Interviewer: The target is a FIMAH domain-containing protein from Virgibacillus: MRRNYLLYTITTDDLTEKIAELKNQGEISGDETVRMLTMHLQAVKQFEKQQAAEKVVKHMDGFLQLLKRQYEVGDISEKGYRQMEIEAKSMQQQW

The starting binder is: MRYVRLDERRFRRVLRRASPALRRLLRRVWRRFRRRLRRGRGVTLSQALSAYAETAYRALGSGEADPDEVAELTEAWSLFIVV

Modelled complex:
Amino acid sequence: MRRNYLLYTITTDDLTEKIAELKNQGEISGDETVRMLTMHLQAVKQFEKQQAAEKVVKHMDGFLQLLKRQYEVGDISEKGYRQMEIEAKSMQQQW
Amino acid sequence: MRYVRLDERRFRRVLRRASPALRRLLRRVWRRFRRRLRRGRGVTLSQALSAYAETAYRALGSGEADPDEVAELTEAWSLFIVV
Repeated sequence: MRRNYLLYTITTDDLTEKIAELKNQGEISGDETVRMLTMHLQAVKQFEKQQAAEKVVKHMDGFLQLLKRQYEVGDISEKGYRQMEIEAKSMQQQW
Repeated sequence: MRYVRLDERRFRRVLRRASPALRRLLRRVWRRFRRRLRRGRGVTLSQALSAYAETAYRALGSGEADPDEVAELTEAWSLFIVV
């Protein structure tokens, strides 16, 4: 019998919570950056719920691109970027 | 504080390949930019992101766009806004 299939997984909700944590810590500076990233994760969440692995992987590539862009423009610190990048890649690799 | 510019050539290229729904959303965001740019004032990154976020959130919530189209809007936005 399988255990809860989410036991060793990172979800879009986990990533959303991490974004809020980083914002609260000052590692992400703009409210609009949080809103953009979390809205993108809301879209990915729909595919996560559908078990649509190809679309999850595709749009997590997009999330990583957005994350890098917000870091490049200075709205996310290097620490915040590295922590989010690691977790986002780990989530993506589960699919 | 960072100001953004509109790369109109890239915008038109993206628009040609976009679905009808994505094209409507892209033009909606772009109209907010163009109004500020025509007045000779810069548009800040924060203002650009706010206009994008309101458009995307409303479209997803209303069913005007499906999740795939909203994700594509988000991804495309950064390709033609120049910091």

Designer: All structures and outcomes here are computed predictions, untested by experiment.

Interviewer: In the binder's helix 3, Ser46 hydrogen-bonds to the target's Glu32, while Ala53 and Tyr57 rest on its Arg35 and Met39. Would Ser46→Leu, Ala53→Gly and Tyr57→Val give me a better binder?

Designer: No, a far worse one, as predicted, with no reliable pose. Leucine cannot make serine's hydrogen bond, and glycine may loosen the helix.

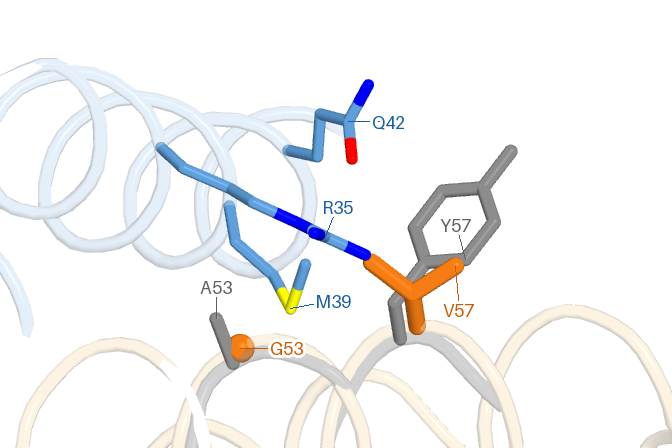
Tyr57→Val and Ala53→Gly overlaid on the starting pose near Arg35 and Met39, with old side chains gray, new ones orange and target residues blue. In every panel, a dashed line is a polar contact in that particular model; the discussion ignores those that don't recur across predictions.

Interviewer: Binder Leu49 packs against target Glu32 and Met36, and Glu54 grazes Arg35. How do Leu49→Phe, Glu54→Gln and Tyr57→Ile change binding?

Designer: They erode predicted binding and leave the pose uncertain. Phenylalanine may fit poorly where leucine sat.

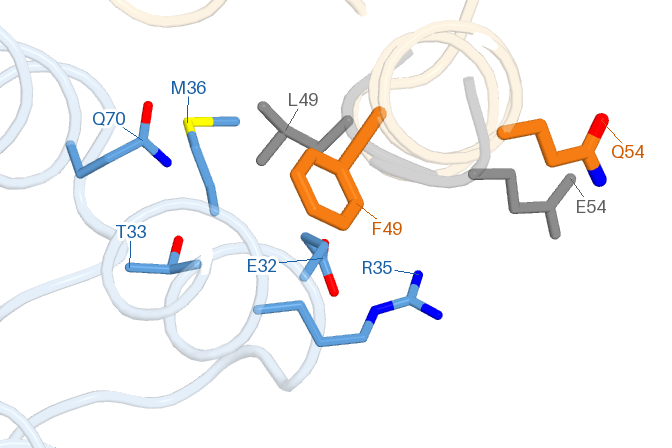
Leu49→Phe and Glu54→Gln near target Glu32, Arg35 and Met36.

Interviewer: Binder Leu45 touches target Val73. In helix 4, Asp68 touches Phe47 and hydrogen-bonds to His59, where Ala71 also rests. What do Leu45→Ile, Asp68→Ser and Ala71→Tyr do?

Designer: They severely impair modelled binding, and no dependable pose emerges. Serine may fall short of His59, while tyrosine may crowd it.

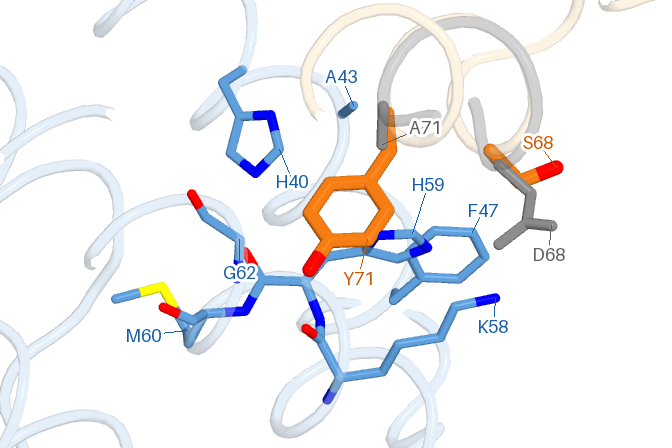
Ala71→Tyr and Asp68→Ser overlaid on the starting pose near target Phe47 and His59.

Interviewer: Binder Ala56 brushes target Met39, and Pro67 lies against Ala43 and Gln46. Is binding better or worse with Ala56→Ile, Pro67→Lys and Ala71→Leu?

Designer: Far worse in the prediction, without a trustworthy pose. All three add bulk, perhaps where the helices need to sit close.

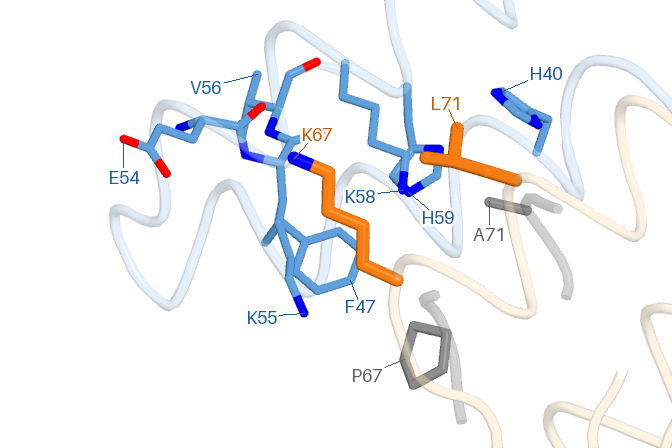
Pro67→Lys and Ala71→Leu overlaid on the starting pose near target Phe47 and His59.

Interviewer: Binder Tyr52 touches target Met36. Glu75 meets His40 and Gly62, hydrogen-bonding to His59 and, through a backbone bond, Gln65. Does Tyr52→Phe with Glu54→Tyr and Glu75→Asp outperform the incumbent, still the starting design?

Designer: No, it is predicted to underperform badly, with its placement unresolved. Aspartate keeps the charge but may lack the reach.

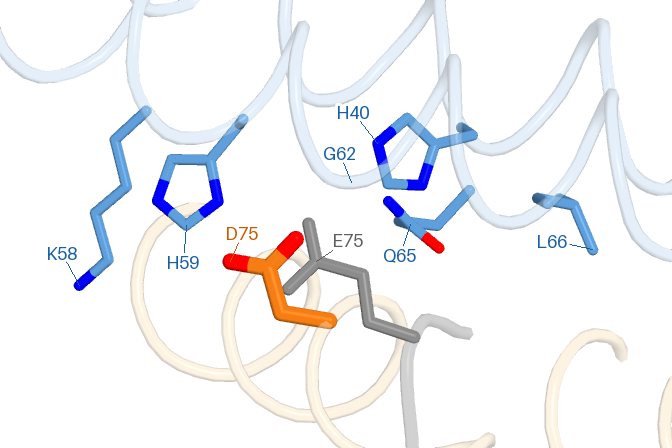
Glu75→Asp near target His40, His59 and Gln65.

Interviewer: Binder Thr74 nestles among target Met36, His40 and Leu66. Would ordering Ala53→Ile, Ala71→Tyr and Thr74→Ser get me a better binder?

Designer: No, a much worse one is expected, and the pose is doubtful. Serine gives up a methyl group that may help fill this site.

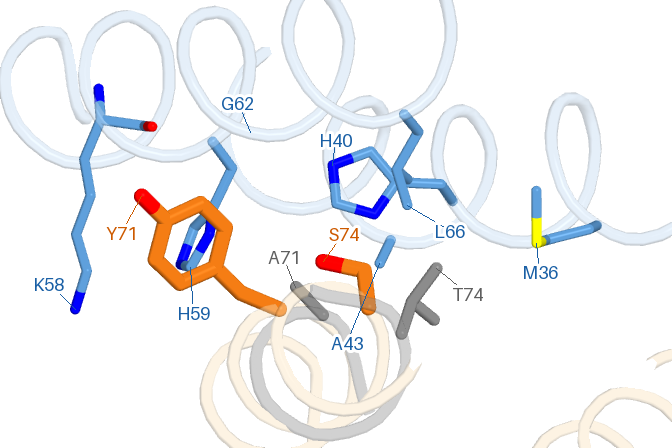
Ala71→Tyr and Thr74→Ser overlaid on the starting pose near target Met36, His40 and His59.

Interviewer: How do Leu49→Pro, Ala71→Ser and Glu75→Asp, at the contacts with target Met36 and His59, change binding?

Designer: They sharply erode computed binding, leaving no convincing pose. Proline probably disrupts helix 3, though the other edits could contribute.

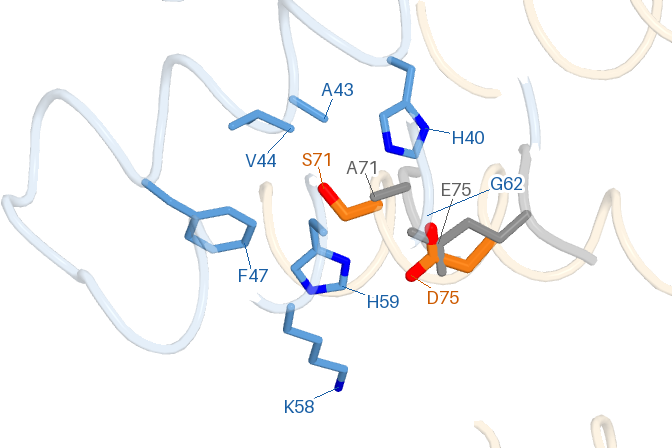
Glu75→Asp and Ala71→Ser near target His40 and His59.

Interviewer: Binder Arg2, in a loop, touches target Val73 and hydrogen-bonds to its backbone. What do Arg2→Tyr, Leu49→Phe and Ala56→Phe do?

Designer: They greatly impair predicted binding. With no settled pose, crowding by the new rings is only a guess.

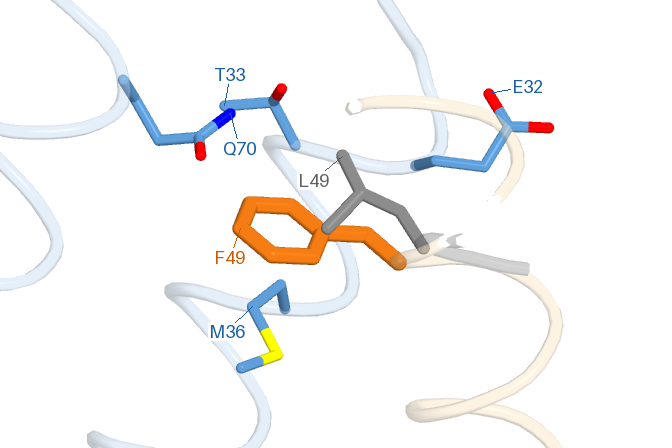
Leu49→Phe near target Glu32 and Met36.

Interviewer: Binder Ser78 makes a backbone hydrogen bond with target Arg69. Is binding better or worse with Ser78→Ala, plus Ala53→Leu and Tyr57→Glu beside Arg35 and Met39?

Designer: Better, as modelled, and this candidate becomes the incumbent. Leu53 spans Glu32, Arg35 and Met36. Glu57 forms a salt bridge with Arg35 while still touching Met39. Ala78 keeps the backbone bond and leans on Arg69. Added packing and charge pairing plausibly outweigh contacts lost elsewhere.

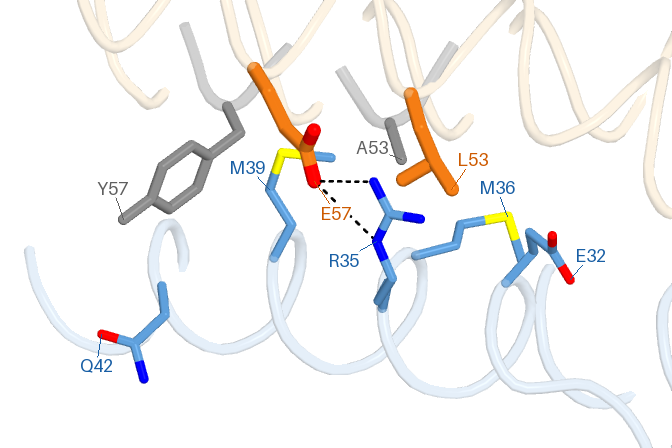
Ala53→Leu and Tyr57→Glu near target Glu32, Arg35, Met36 and Met39.

Interviewer: Binder Val83 touches target Val73. Does Val83→Leu, with Leu53→Met over Arg35, outperform the incumbent?

Designer: No, it falls far behind in the prediction. Met53 trades Glu32 for Met39, Leu83 keeps Val73, and binder Leu45 loses target Asp75. These modest shifts hardly explain the drop.

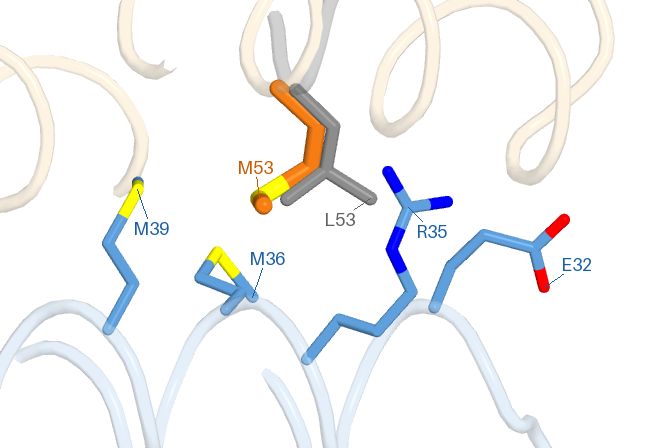
Leu53→Met near target Glu32, Arg35, Met36 and Met39.

Interviewer: Binder Thr74 now touches target Met36 and Leu66, while loop residue Ile81 only skims Arg69 and Val73. Would Thr74→Phe and Ile81→Trp give me a better binder?

Designer: Yes, a far better one is predicted, and both edits carry forward. Phe74 packs against Met36, Met39 and His40, and Trp81 makes a backbone bond with Arg69. Binder Trp77 also gains Arg69 packing and a hydrogen bond to Gln70. A larger hydrophobic residue probably suits the methionine patch, though neither edit is isolated.

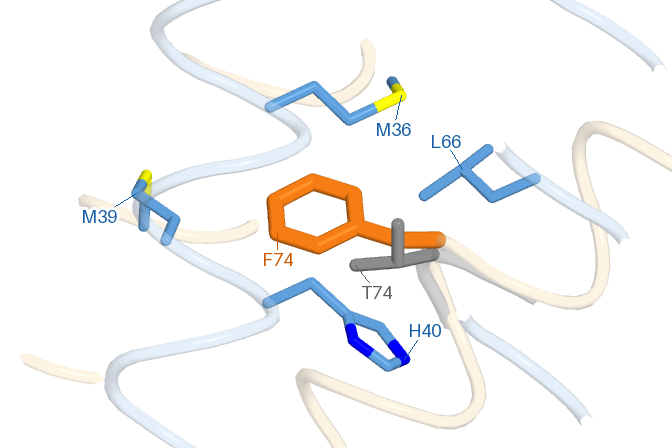
Thr74→Phe near target Met36, Met39 and His40.

Interviewer: Binder Leu53 and Glu57 both engage target Arg35. How do Leu53→Arg and Glu57→Tyr change binding?

Designer: They erode predicted binding. Arg53 pairs with Glu32 but brings positive charge near Arg35, and Tyr57 cannot keep the salt bridge. Binder Ser46 also loses its bond to Glu32. Charge mismatch is a likely cause.

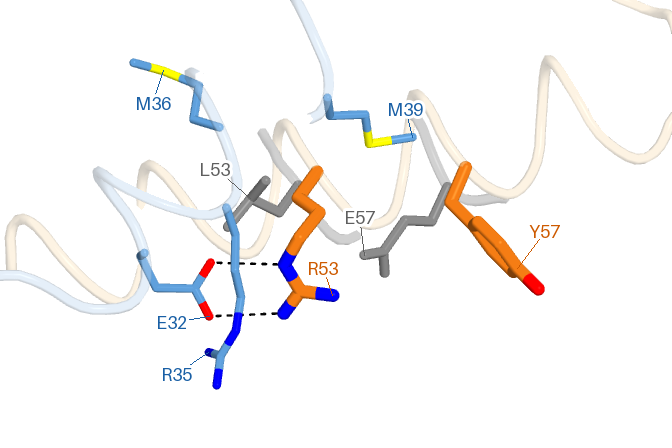
Leu53→Arg and Glu57→Tyr near target Glu32, Arg35 and Met39.

Interviewer: Binder Gln47 and Glu54 have no lasting target contacts, and Trp81 has its backbone bond with Arg69. What do Gln47→Glu, Glu54→Asp and Trp81→Thr do?

Designer: They impair modelled binding. Glu47 stays unengaged, Asp54 merely grazes Arg35, and Thr81 adds a hydrogen bond to Arg69. Binder Trp77 and Ala78 stop packing against that arginine, but the cause is unclear.

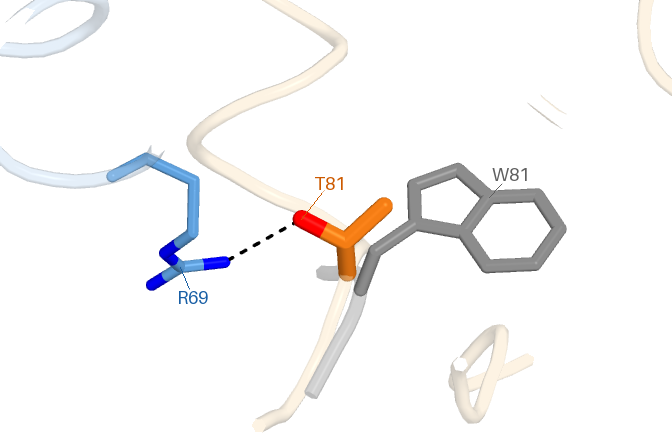
Trp81→Thr beside target Arg69.

Interviewer: Binder Leu45 touches target Val73 and Asp75, Ala71 touches His59, and Ala78 touches Arg69. Is binding better or worse with Leu45→Tyr, Ala71→Ile and Ala78→Phe?

Designer: Far worse by prediction, with no credible pose. These close contacts may leave little room for larger side chains.

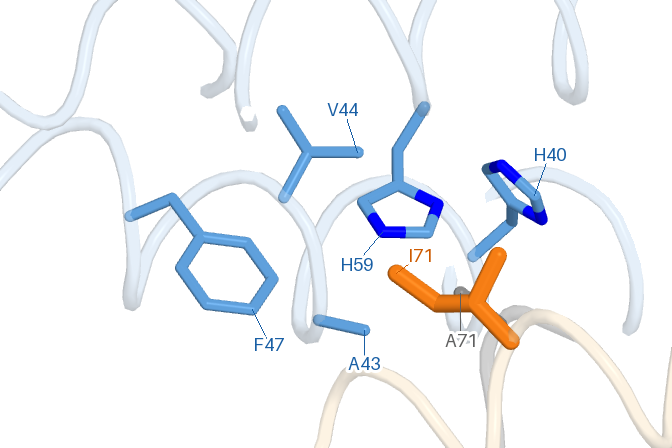
Ala71→Ile near target His40 and His59.

Interviewer: Binder Trp77 engages target Leu66, Arg69 and Gln70, Pro67 sits on Ala43 and Gln46, and Glu57 pairs with Arg35. Does Glu57→Tyr with Pro67→Val and Trp77→Thr outperform the incumbent?

Designer: No, it is expected to underperform heavily. Tyr57 touches Met39 and Gln42, Val67 shifts to Phe47, and Thr77 holds nothing steadily. Losing both the large ring and the salt bridge probably hurts.

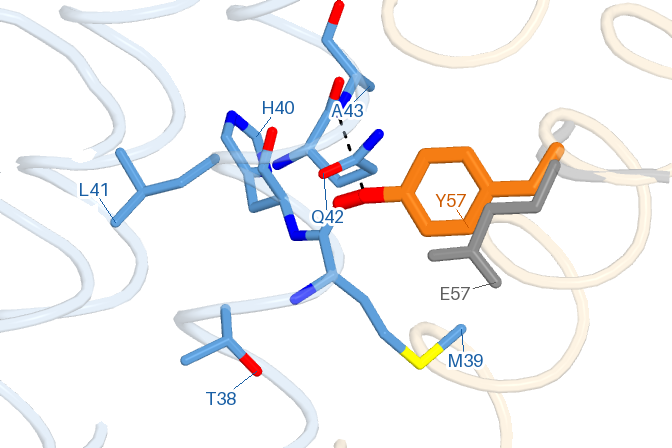
Glu57→Tyr near target Met39 and Gln42, with the old binder overlaid on the new pose.

Interviewer: Binder Phe74 covers target Met36, Met39 and His40. Would Phe74→Leu, with Glu54→Asp near Arg35 and Trp81→Thr at Arg69, give me a better binder?

Designer: Yes, a better one is predicted, and it becomes the incumbent. Leu74 keeps Met39 and His40, Asp54 forms a salt bridge with Arg35, and Thr81 adds its hydrogen bond to Arg69. Those last two edits lost ground alongside Gln47→Glu, so either leucine helps, perhaps by seating the helix more closely, or Glu47 hurt.

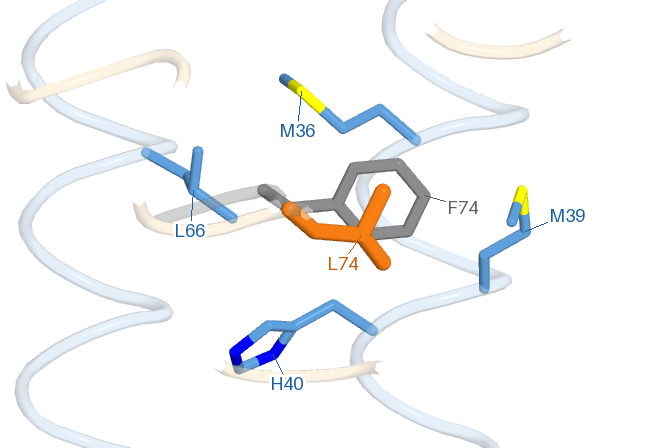
Phe74→Leu near target Met36, Met39 and His40.

Interviewer: Which design is best overall?

Designer: That one, with a confident pose and far better predicted binding than the start. It carries Ala53→Leu, Glu54→Asp, Tyr57→Glu, Thr74→Leu, Ser78→Ala and Ile81→Thr: MRYVRLDERRFRRVLRRASPALRRLLRRVWRRFRRRLRRGRGVTLSQALSAYLDTAERALGSGEADPDEVAELLEAWALFTVV

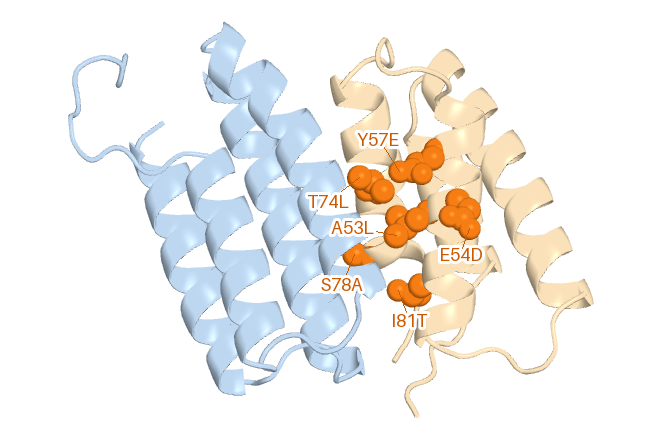
The final complex, with the target pale blue, the binder pale orange and changed side chains as orange spheres.

Interviewer: What does this target want from a binder?

Designer: The predictions favor hydrophobic cover for its Met36 and Met39, from binder Leu49, Leu53 and leucine or phenylalanine at 74, with acids at 54 and 57 facing Arg35. They favor keeping Ser46 for target Glu32, Asp68 and Glu75 for His59, and Trp77 for Leu66 and Gln70. Compact Pro67 and Ala71 fit closely, while Ala78 and Thr81 hold target Arg69.

They disfavor positive charge beside Arg35, proline within helix 3, shortening Glu75 or Trp77, and replacing Ala71. Every candidate combines edits, so these preferences remain inferences.